# Side-chain replacements in a minibinder against a ketosteroid isomerase-like protein

The target is a ketosteroid isomerase-like protein from Pseudomonadota, or possibly one domain of it. Its binding site includes a helical stretch with acidic and aliphatic side chains, a second helical patch near the C-terminus, and adjoining loops and strands.

Target sequence: MSTENNKALVAEFFAHFKRKDVQKALDMMSDDATWWIGGKPELFPMCGLKSKAEMGAILNELVPGTEDGLAITPSGMIAEGNKVACEAESYGVLGNGRVYNNEYHFLVELRDGKITAVKEYLDTMHTADVLKG

Starting binder sequence: SYEEFLAQFTHLERVQLLMFAIPLYREFVAENGLEESKESANRFYEEFGDELVRKVEEFRRSAAQ

The 65-residue binder initially engages the target mainly through its second helix, from His11 to Arg26. Each candidate is made from the running best and compared with it, beginning with this starting design. All structures and changes in binding are computed, and none has been checked by experiment.

## 1. His11 to Tyr, Leu18 to Met and Arg26 to Gln

These replacements span the binder's second helix. His11 hydrogen-bonds to target Glu61 and rests against Pro64 and Gly65, while Leu18 lies on target Ala57 and Ile58. Arg26 forms a salt bridge with target Glu54 and a hydrogen bond to the Leu49 backbone.

The predicted effect is strongly negative, and no reliable binding pose emerges. Disturbing polar contacts at both ends of the helix may be responsible, although the replacements cannot be judged separately.

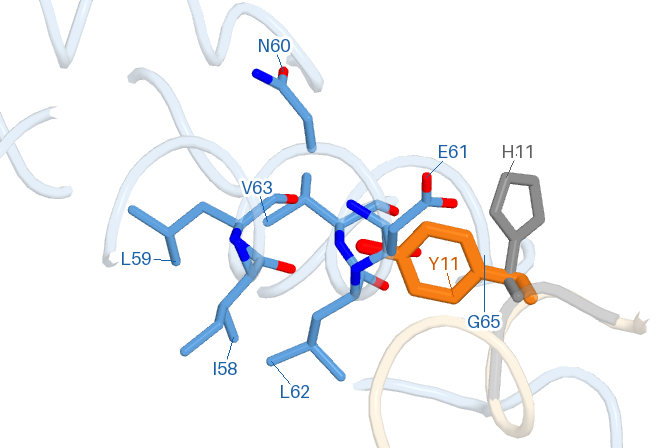
Binder His11 to Tyr is overlaid on the earlier pose near target Glu61, Leu62 and Gly65, with the old side chain gray, the new one orange and target residues blue. Here and below, any dashes link polar atoms that lie close in one sampled model; a bond that most other predictions lack is treated as absent in the text.

## 2. Arg14 to Glu and Leu18 to Ile

Binder Arg14 lies against target Glu61 and forms a salt bridge with it. Leu18, a turn along, covers target Ala57 and Ile58.

Predicted affinity is much lower, and the binder's placement is uncertain. Glutamate would set a negative charge beside Glu61, making repulsion a plausible cause, and the β-branched isoleucine may also fit the helix less well.

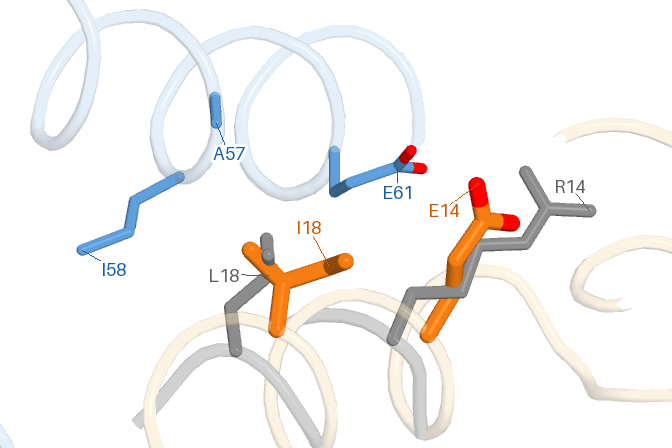
Binder Arg14 to Glu and Leu18 to Ile are superimposed on the earlier pose beside target Ala57, Ile58 and Glu61.

## 3. Gln16 to Asn and Arg26 to Trp

Both original residues hydrogen-bond to the target backbone, Gln16 at Leu131 and Arg26 at Leu49. Arg26 also pairs with target Glu54.

The combination is predicted to diminish binding sharply, leaving no dependable model of the complex. Asparagine is a methylene shorter than glutamine and may not reach Leu131, while tryptophan is bulky and cannot form a salt bridge.

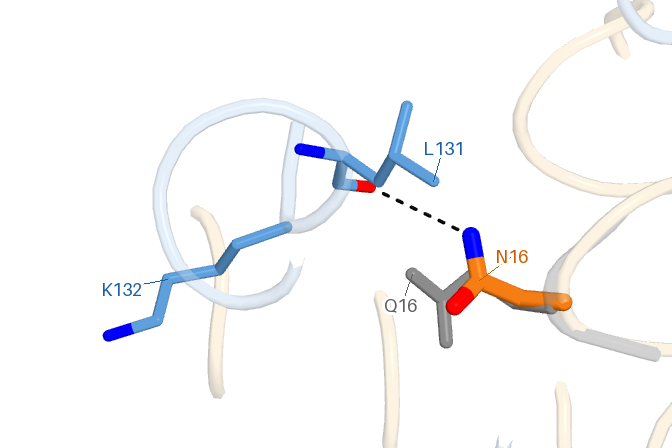
Binder Gln16 to Asn is shown with target Leu131 and Lys132.

## 4. His11 to Arg, Leu12 to Asp and Val15 to Ile

These residues cluster at the start of the second helix. His11 meets target Glu61, Pro64 and Gly65, Leu12 touches Asn96 and Leu131, and Val15 sits against Glu61 and Leu62.

The candidate is predicted to be highly deleterious, and its pose is unresolved. Placing charged aspartate against the hydrophobic Leu131 is one likely cost, though either accompanying replacement could contribute.

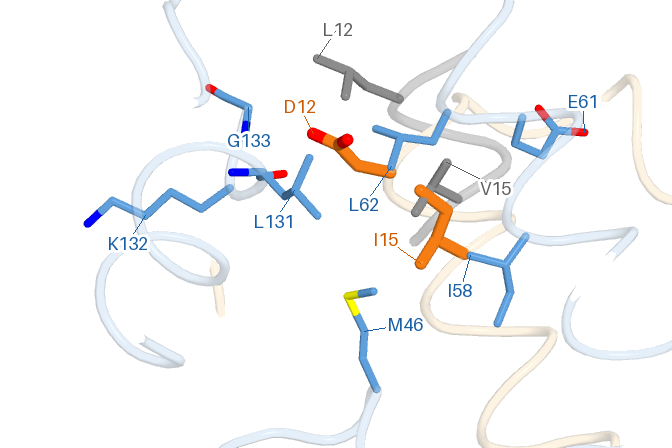
Binder Leu12 to Asp and Val15 to Ile appear among target Glu61, Leu62 and Leu131.

## 5. His11 to Leu and Leu18 to Phe

Binder His11 offers target Glu61 a hydrogen bond, and Leu18 offers Ala57 and Ile58 an aliphatic surface.

Modelled affinity is far lower, with no trustworthy pose. Leucine's side chain cannot hydrogen-bond to Glu61, and a phenyl ring may be too large for the space at position 18.

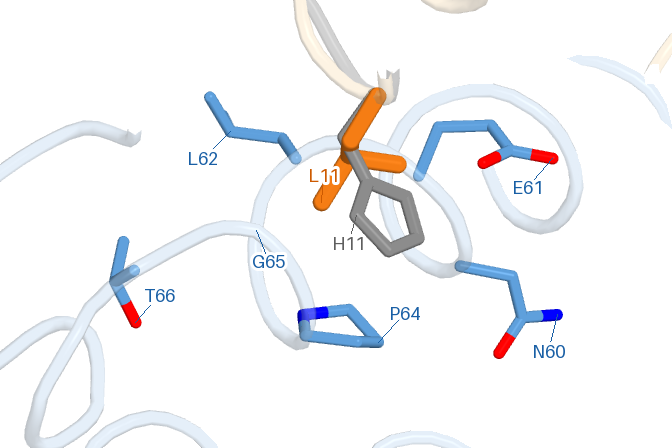
Binder His11 to Leu is placed on the earlier pose near target Glu61, Pro64 and Gly65.

## 6. Leu12 to Lys, Arg26 to Asn and Ala63 to Arg

Binder Leu12 contacts target Asn96 and Leu131, and Arg26 links Glu54 with the Leu49 backbone. Ala63, in the binder's third helix, touches target Gly133.

The predicted effect is negative. Lys12 stays on Leu131 and hydrogen-bonds to the target Val130 backbone, but leaves Asn96. Asn26 retains only a hydrogen bond to Glu54, and Arg63 grazes target Lys132, where like charges may be unfavorable. Binder Val15, Phe20 and Phe59 gain contacts with target Leu131, Pro45 and Ala128, respectively, apparently without offsetting the losses.

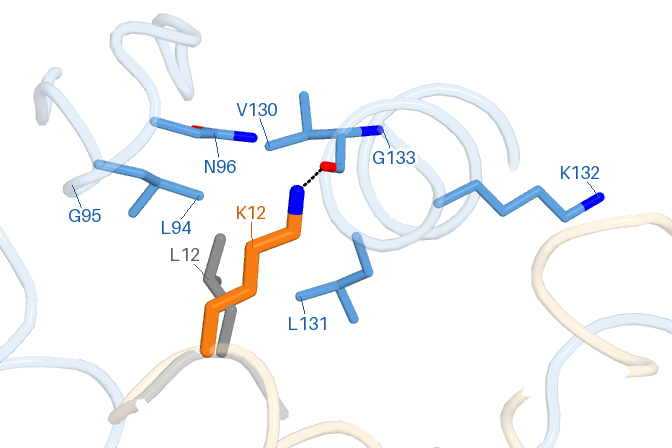
Binder Leu12 to Lys is shown near target Asn96, Val130 and Leu131.

## 7. Arg14 to Phe and Gln16 to Asn

Binder Arg14 pairs with target Glu61, while Gln16 reaches the Leu131 backbone on the other side of the site.

Together, the replacements are predicted to diminish binding greatly, and no convincing pose is found. Phenylalanine, like glutamate earlier, removes the positive charge facing Glu61, but the shortened side chain at position 16 is an equally possible cause.

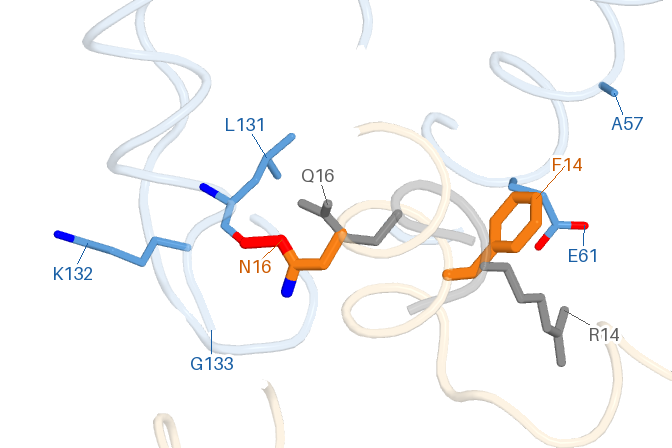
Binder Arg14 to Phe and Gln16 to Asn are drawn with target Ala57, Glu61 and Leu131.

## 8. His11 to Lys and Arg26 to Asn

The original residues contact the target's acidic side chains at opposite ends of the helix, His11 at Glu61 and Arg26 at Glu54.

Predicted affinity is much lower, and the binder has no well-defined position. Lysine could complement Glu61 in charge, but may lack the compact shape that lets histidine settle against target Pro64 and Gly65. Asn26 may add to the cost.

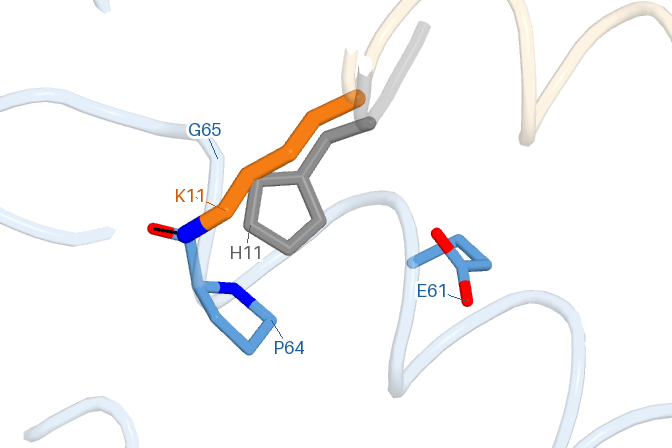
Binder His11 to Lys appears beside target Glu61, Pro64 and Gly65.

## 9. Tyr2 to Thr and Glu36 to Pro

Binder Tyr2 lies in the first helix and Glu36 in a loop. Neither makes a persistent contact with the target.

The pair is predicted to be beneficial, and this candidate becomes the running best. Thr2 and Pro36 also stay clear of the target, so contacts do not explain the gain. Proline restricts backbone motion and might steady the loop, but its effect is not isolated.

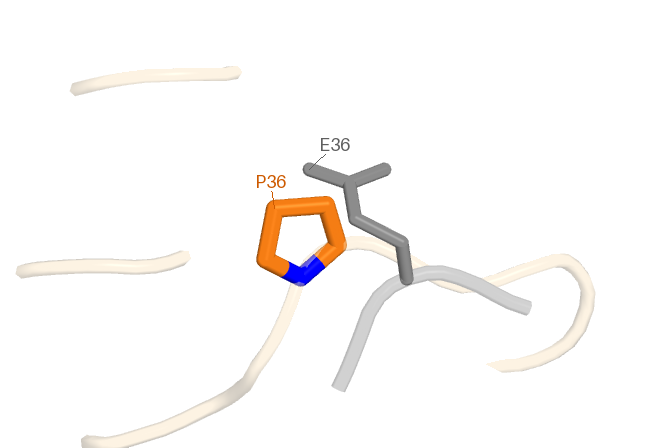
Binder Glu36 to Pro is shown, with no target residue near enough to draw.

## 10. Leu6 to Phe, Thr10 to Asn and Glu47 to Arg

These binder residues occupy the first helix, the following loop and the third helix, respectively. None steadily touches the target.

The replacements are predicted to boost binding and join Thr2 and Pro36 in the running best. The new side chains make no steady target contacts, but the interface changes elsewhere. Binder Phe20 now meets target Pro45, Phe59 rests on Ala128 as well as Leu131 and Lys132, and Ser62 hydrogen-bonds to Lys132. Binder Ala63 leaves Gly133 and lies against Lys132. A change within the binder may therefore seat its third helix more favorably.

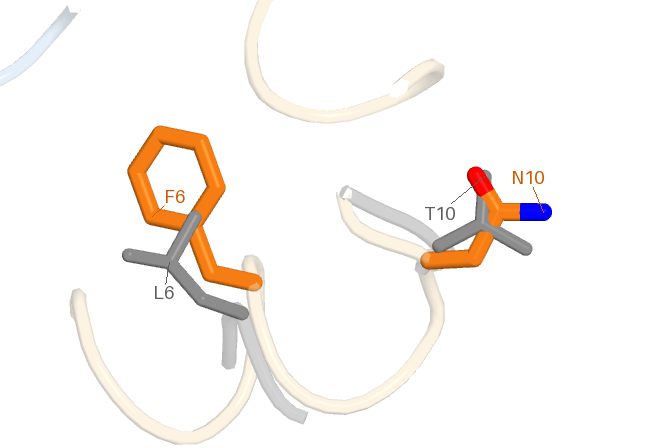
Binder Leu6 to Phe and Thr10 to Asn are shown, with no target residue within drawing range.

## 11. His11 to Arg, Ile22 to Asn and Arg60 to Trp

Binder His11 meets target Glu61, Pro64 and Gly65. Ile22 lies across target Glu54 and Ile58, and Arg60 only brushes Lys132.

The predicted effect is strongly negative. Arg11 nevertheless stays on Pro64 and Gly65, forms a salt bridge with Glu61 and hydrogen-bonds to the target Asn60 backbone. Trp60 contacts target Met46, Leu131 and Lys132 and bonds to the Ala128 backbone. However, Asn22 loses Ile58, binder Met19 trades Pro45 for Ile58, and Phe59 leaves Leu131 and Lys132. Disrupted hydrophobic packing probably outweighs the additions.

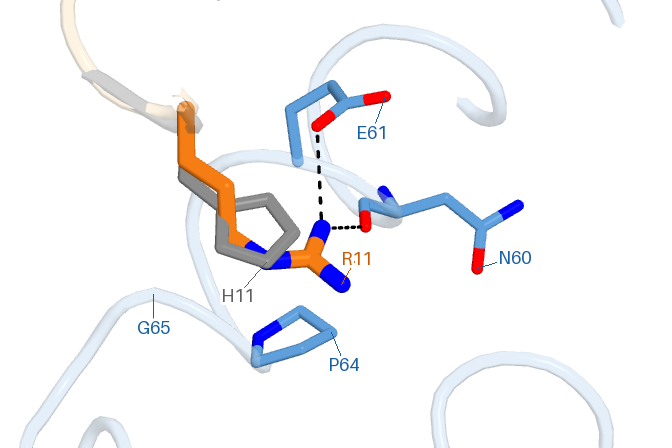
Binder His11 to Arg is shown with target Asn60, Glu61, Pro64 and Gly65.

## 12. Val15 to Tyr and Arg26 to Trp

Binder Val15 fits against target Glu61 and Leu62, and Arg26 engages Glu54 and the Leu49 backbone.

This candidate is predicted to be severely deleterious and yields no credible pose. Tyrosine may crowd a space suited to valine, while tryptophan gives up the salt bridge and adds further bulk.

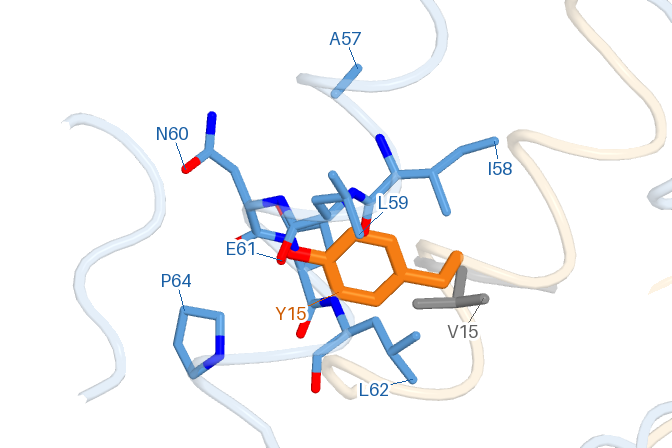
Binder Val15 to Tyr is overlaid on the earlier pose near target Ile58, Glu61 and Leu62.

## 13. Arg26 to Asn and Ala63 to Asp

Binder Arg26 contacts target Glu54 and Leu49, while Ala63 now rests on Lys132.

The pair is predicted to be roughly neutral, and the running best is unchanged. Asn26 hydrogen-bonds to Glu54, Asp63 makes only marginal contact with Lys132, and the binder's Ser62 backbone gains a hydrogen bond to that lysine. The Arg26 salt bridge thus appears dispensable in this setting, although changes near Lys132 could be compensating.

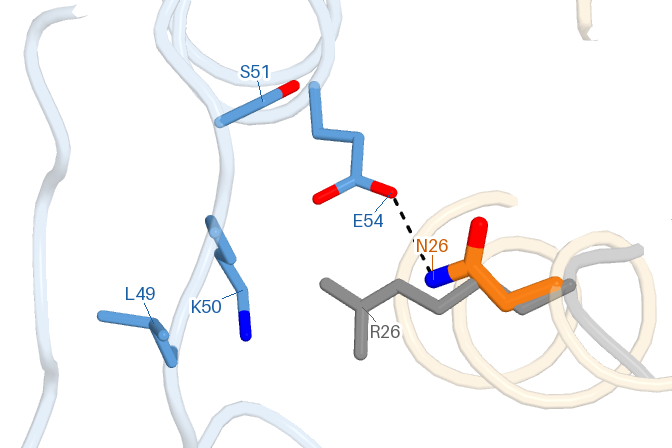
Binder Arg26 to Asn appears with target Leu49, Lys50 and Glu54.

## 14. Phe20 to Met and Phe59 to Met

Binder Phe20 touches target Pro45, and Phe59 covers Ala128, Leu131 and Lys132.

Predicted affinity is far lower. Met20 has no lasting target contact, and Met59 keeps only Lys132. Binder Met19 also loses Pro45, and the bond from Ser62 to Lys132 disappears. Flexible methionines seem unable to reproduce the broad, rigid surfaces of the rings.

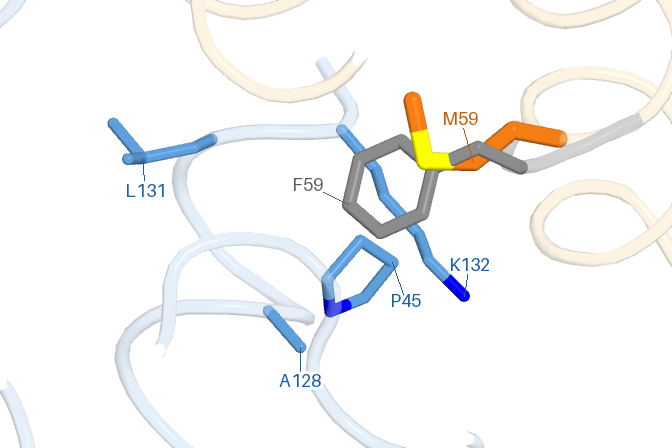
Binder Phe59 to Met is drawn with target Pro45, Ala128, Leu131 and Lys132.

## 15. Leu18 to Met and Phe59 to Leu

Binder Leu18 sits on target Ala57 and Ile58, and Phe59 on the C-terminal patch.

The predicted effect is negative and large. Met18 keeps both partners and adds target Glu61, but Leu59 retains only Lys132, and binder Ser62 again loses its hydrogen bond. The resemblance to the Met59 candidate suggests that losing the ring is the main cost.

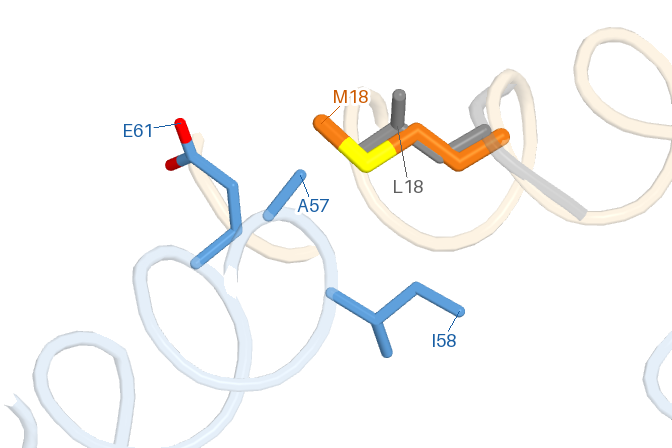
Binder Leu18 to Met is shown against target Ala57, Ile58 and Glu61.

## 16. Gln16 to Asn, Arg26 to Gln and Phe59 to Arg

Binder Gln16 bonds to the target Leu131 backbone, Arg26 engages Glu54 and Leu49, and Phe59 lies on Ala128, Leu131 and Lys132.

The set is predicted to diminish binding drastically, and no pose can be assigned with confidence. Arg59 would bring a positive charge to a largely hydrophobic patch beside Lys132, possibly compounding the shorter reach at positions 16 and 26.

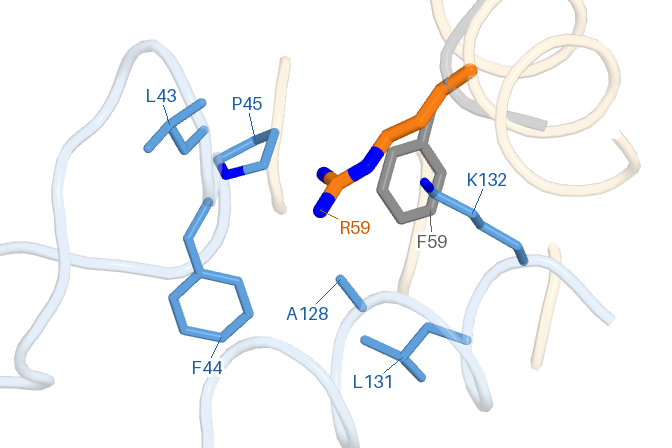
Binder Phe59 to Arg is superimposed on the earlier pose near target Pro45, Ala128, Leu131 and Lys132.

## 17. Ile22 to Leu and Arg60 to Met

Binder Ile22 spans target Glu54 and Ile58, while Arg60 lies at the edge of Lys132.

Predicted affinity is lower. Leu22 preserves both contacts and Met60 settles against Lys132, but binder Phe59 loses target Leu131. As with Trp60, closer contact at position 60 may displace the neighboring ring, though both candidates also alter position 22.

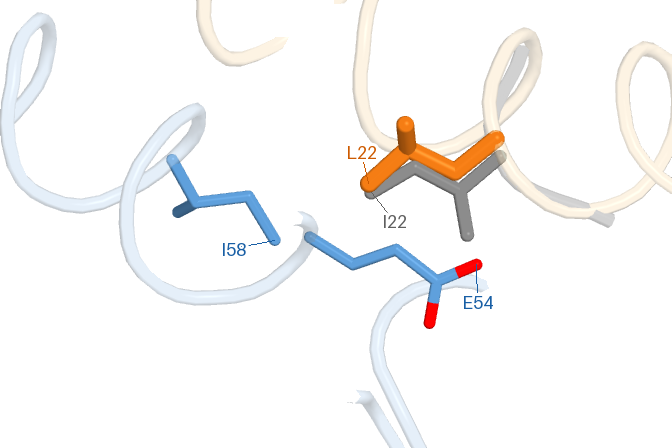
Binder Ile22 to Leu appears beside target Glu54 and Ile58.

## The resulting design and what the target favors

Candidate 10 is the best overall, carrying Tyr2 to Thr, Leu6 to Phe, Thr10 to Asn, Glu36 to Pro and Glu47 to Arg. Its predicted affinity is much higher than that of the starting design, and its interface is modelled with confidence.

Final binder sequence: STEEFFAQFNHLERVQLLMFAIPLYREFVAENGLEPSKESANRFYERFGDELVRKVEEFRRSAAQ

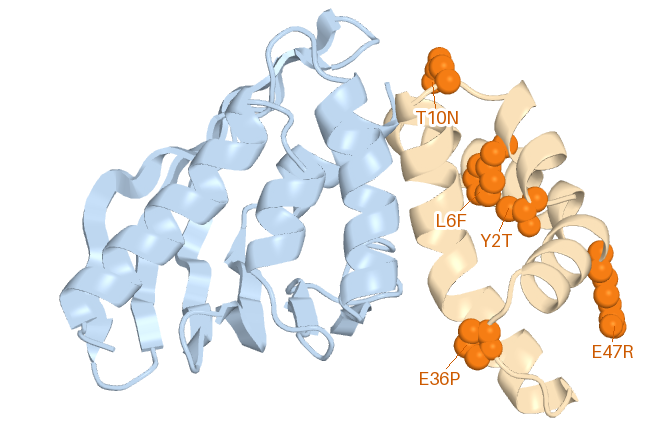
The final complex shows the target in pale blue and the binder in pale orange, with side chains that differ from the start as orange spheres.

The predictions favor preserving the binder's second helix as the main contact surface, although grouped replacements leave individual preferences uncertain. Aliphatic Leu12, Val15, Leu18, Met19 and Ile22 cover target Leu131, Leu62, Ala57, Met46 and Ile58. Around them, binder His11 and Arg14 complement target Glu61, and Gln16 has the length to reach the Leu131 backbone. Position 26 appears to suit a hydrogen-bond donor for target Glu54, with arginine retained and asparagine tolerated in one combination.

Aromatic side chains are favored at binder positions 20 and 59, facing target Pro45 and the patch of Ala128, Leu131 and Lys132, with Ser62 bonding to that lysine. The predictions argue against an acid facing Glu61, charged or polar residues in the hydrophobic positions, large rings at positions 15, 18 and 26, and replacements at position 60 that may unseat Phe59. They favor keeping these contacts intact and refining the binder away from the interface, where all the retained replacements lie.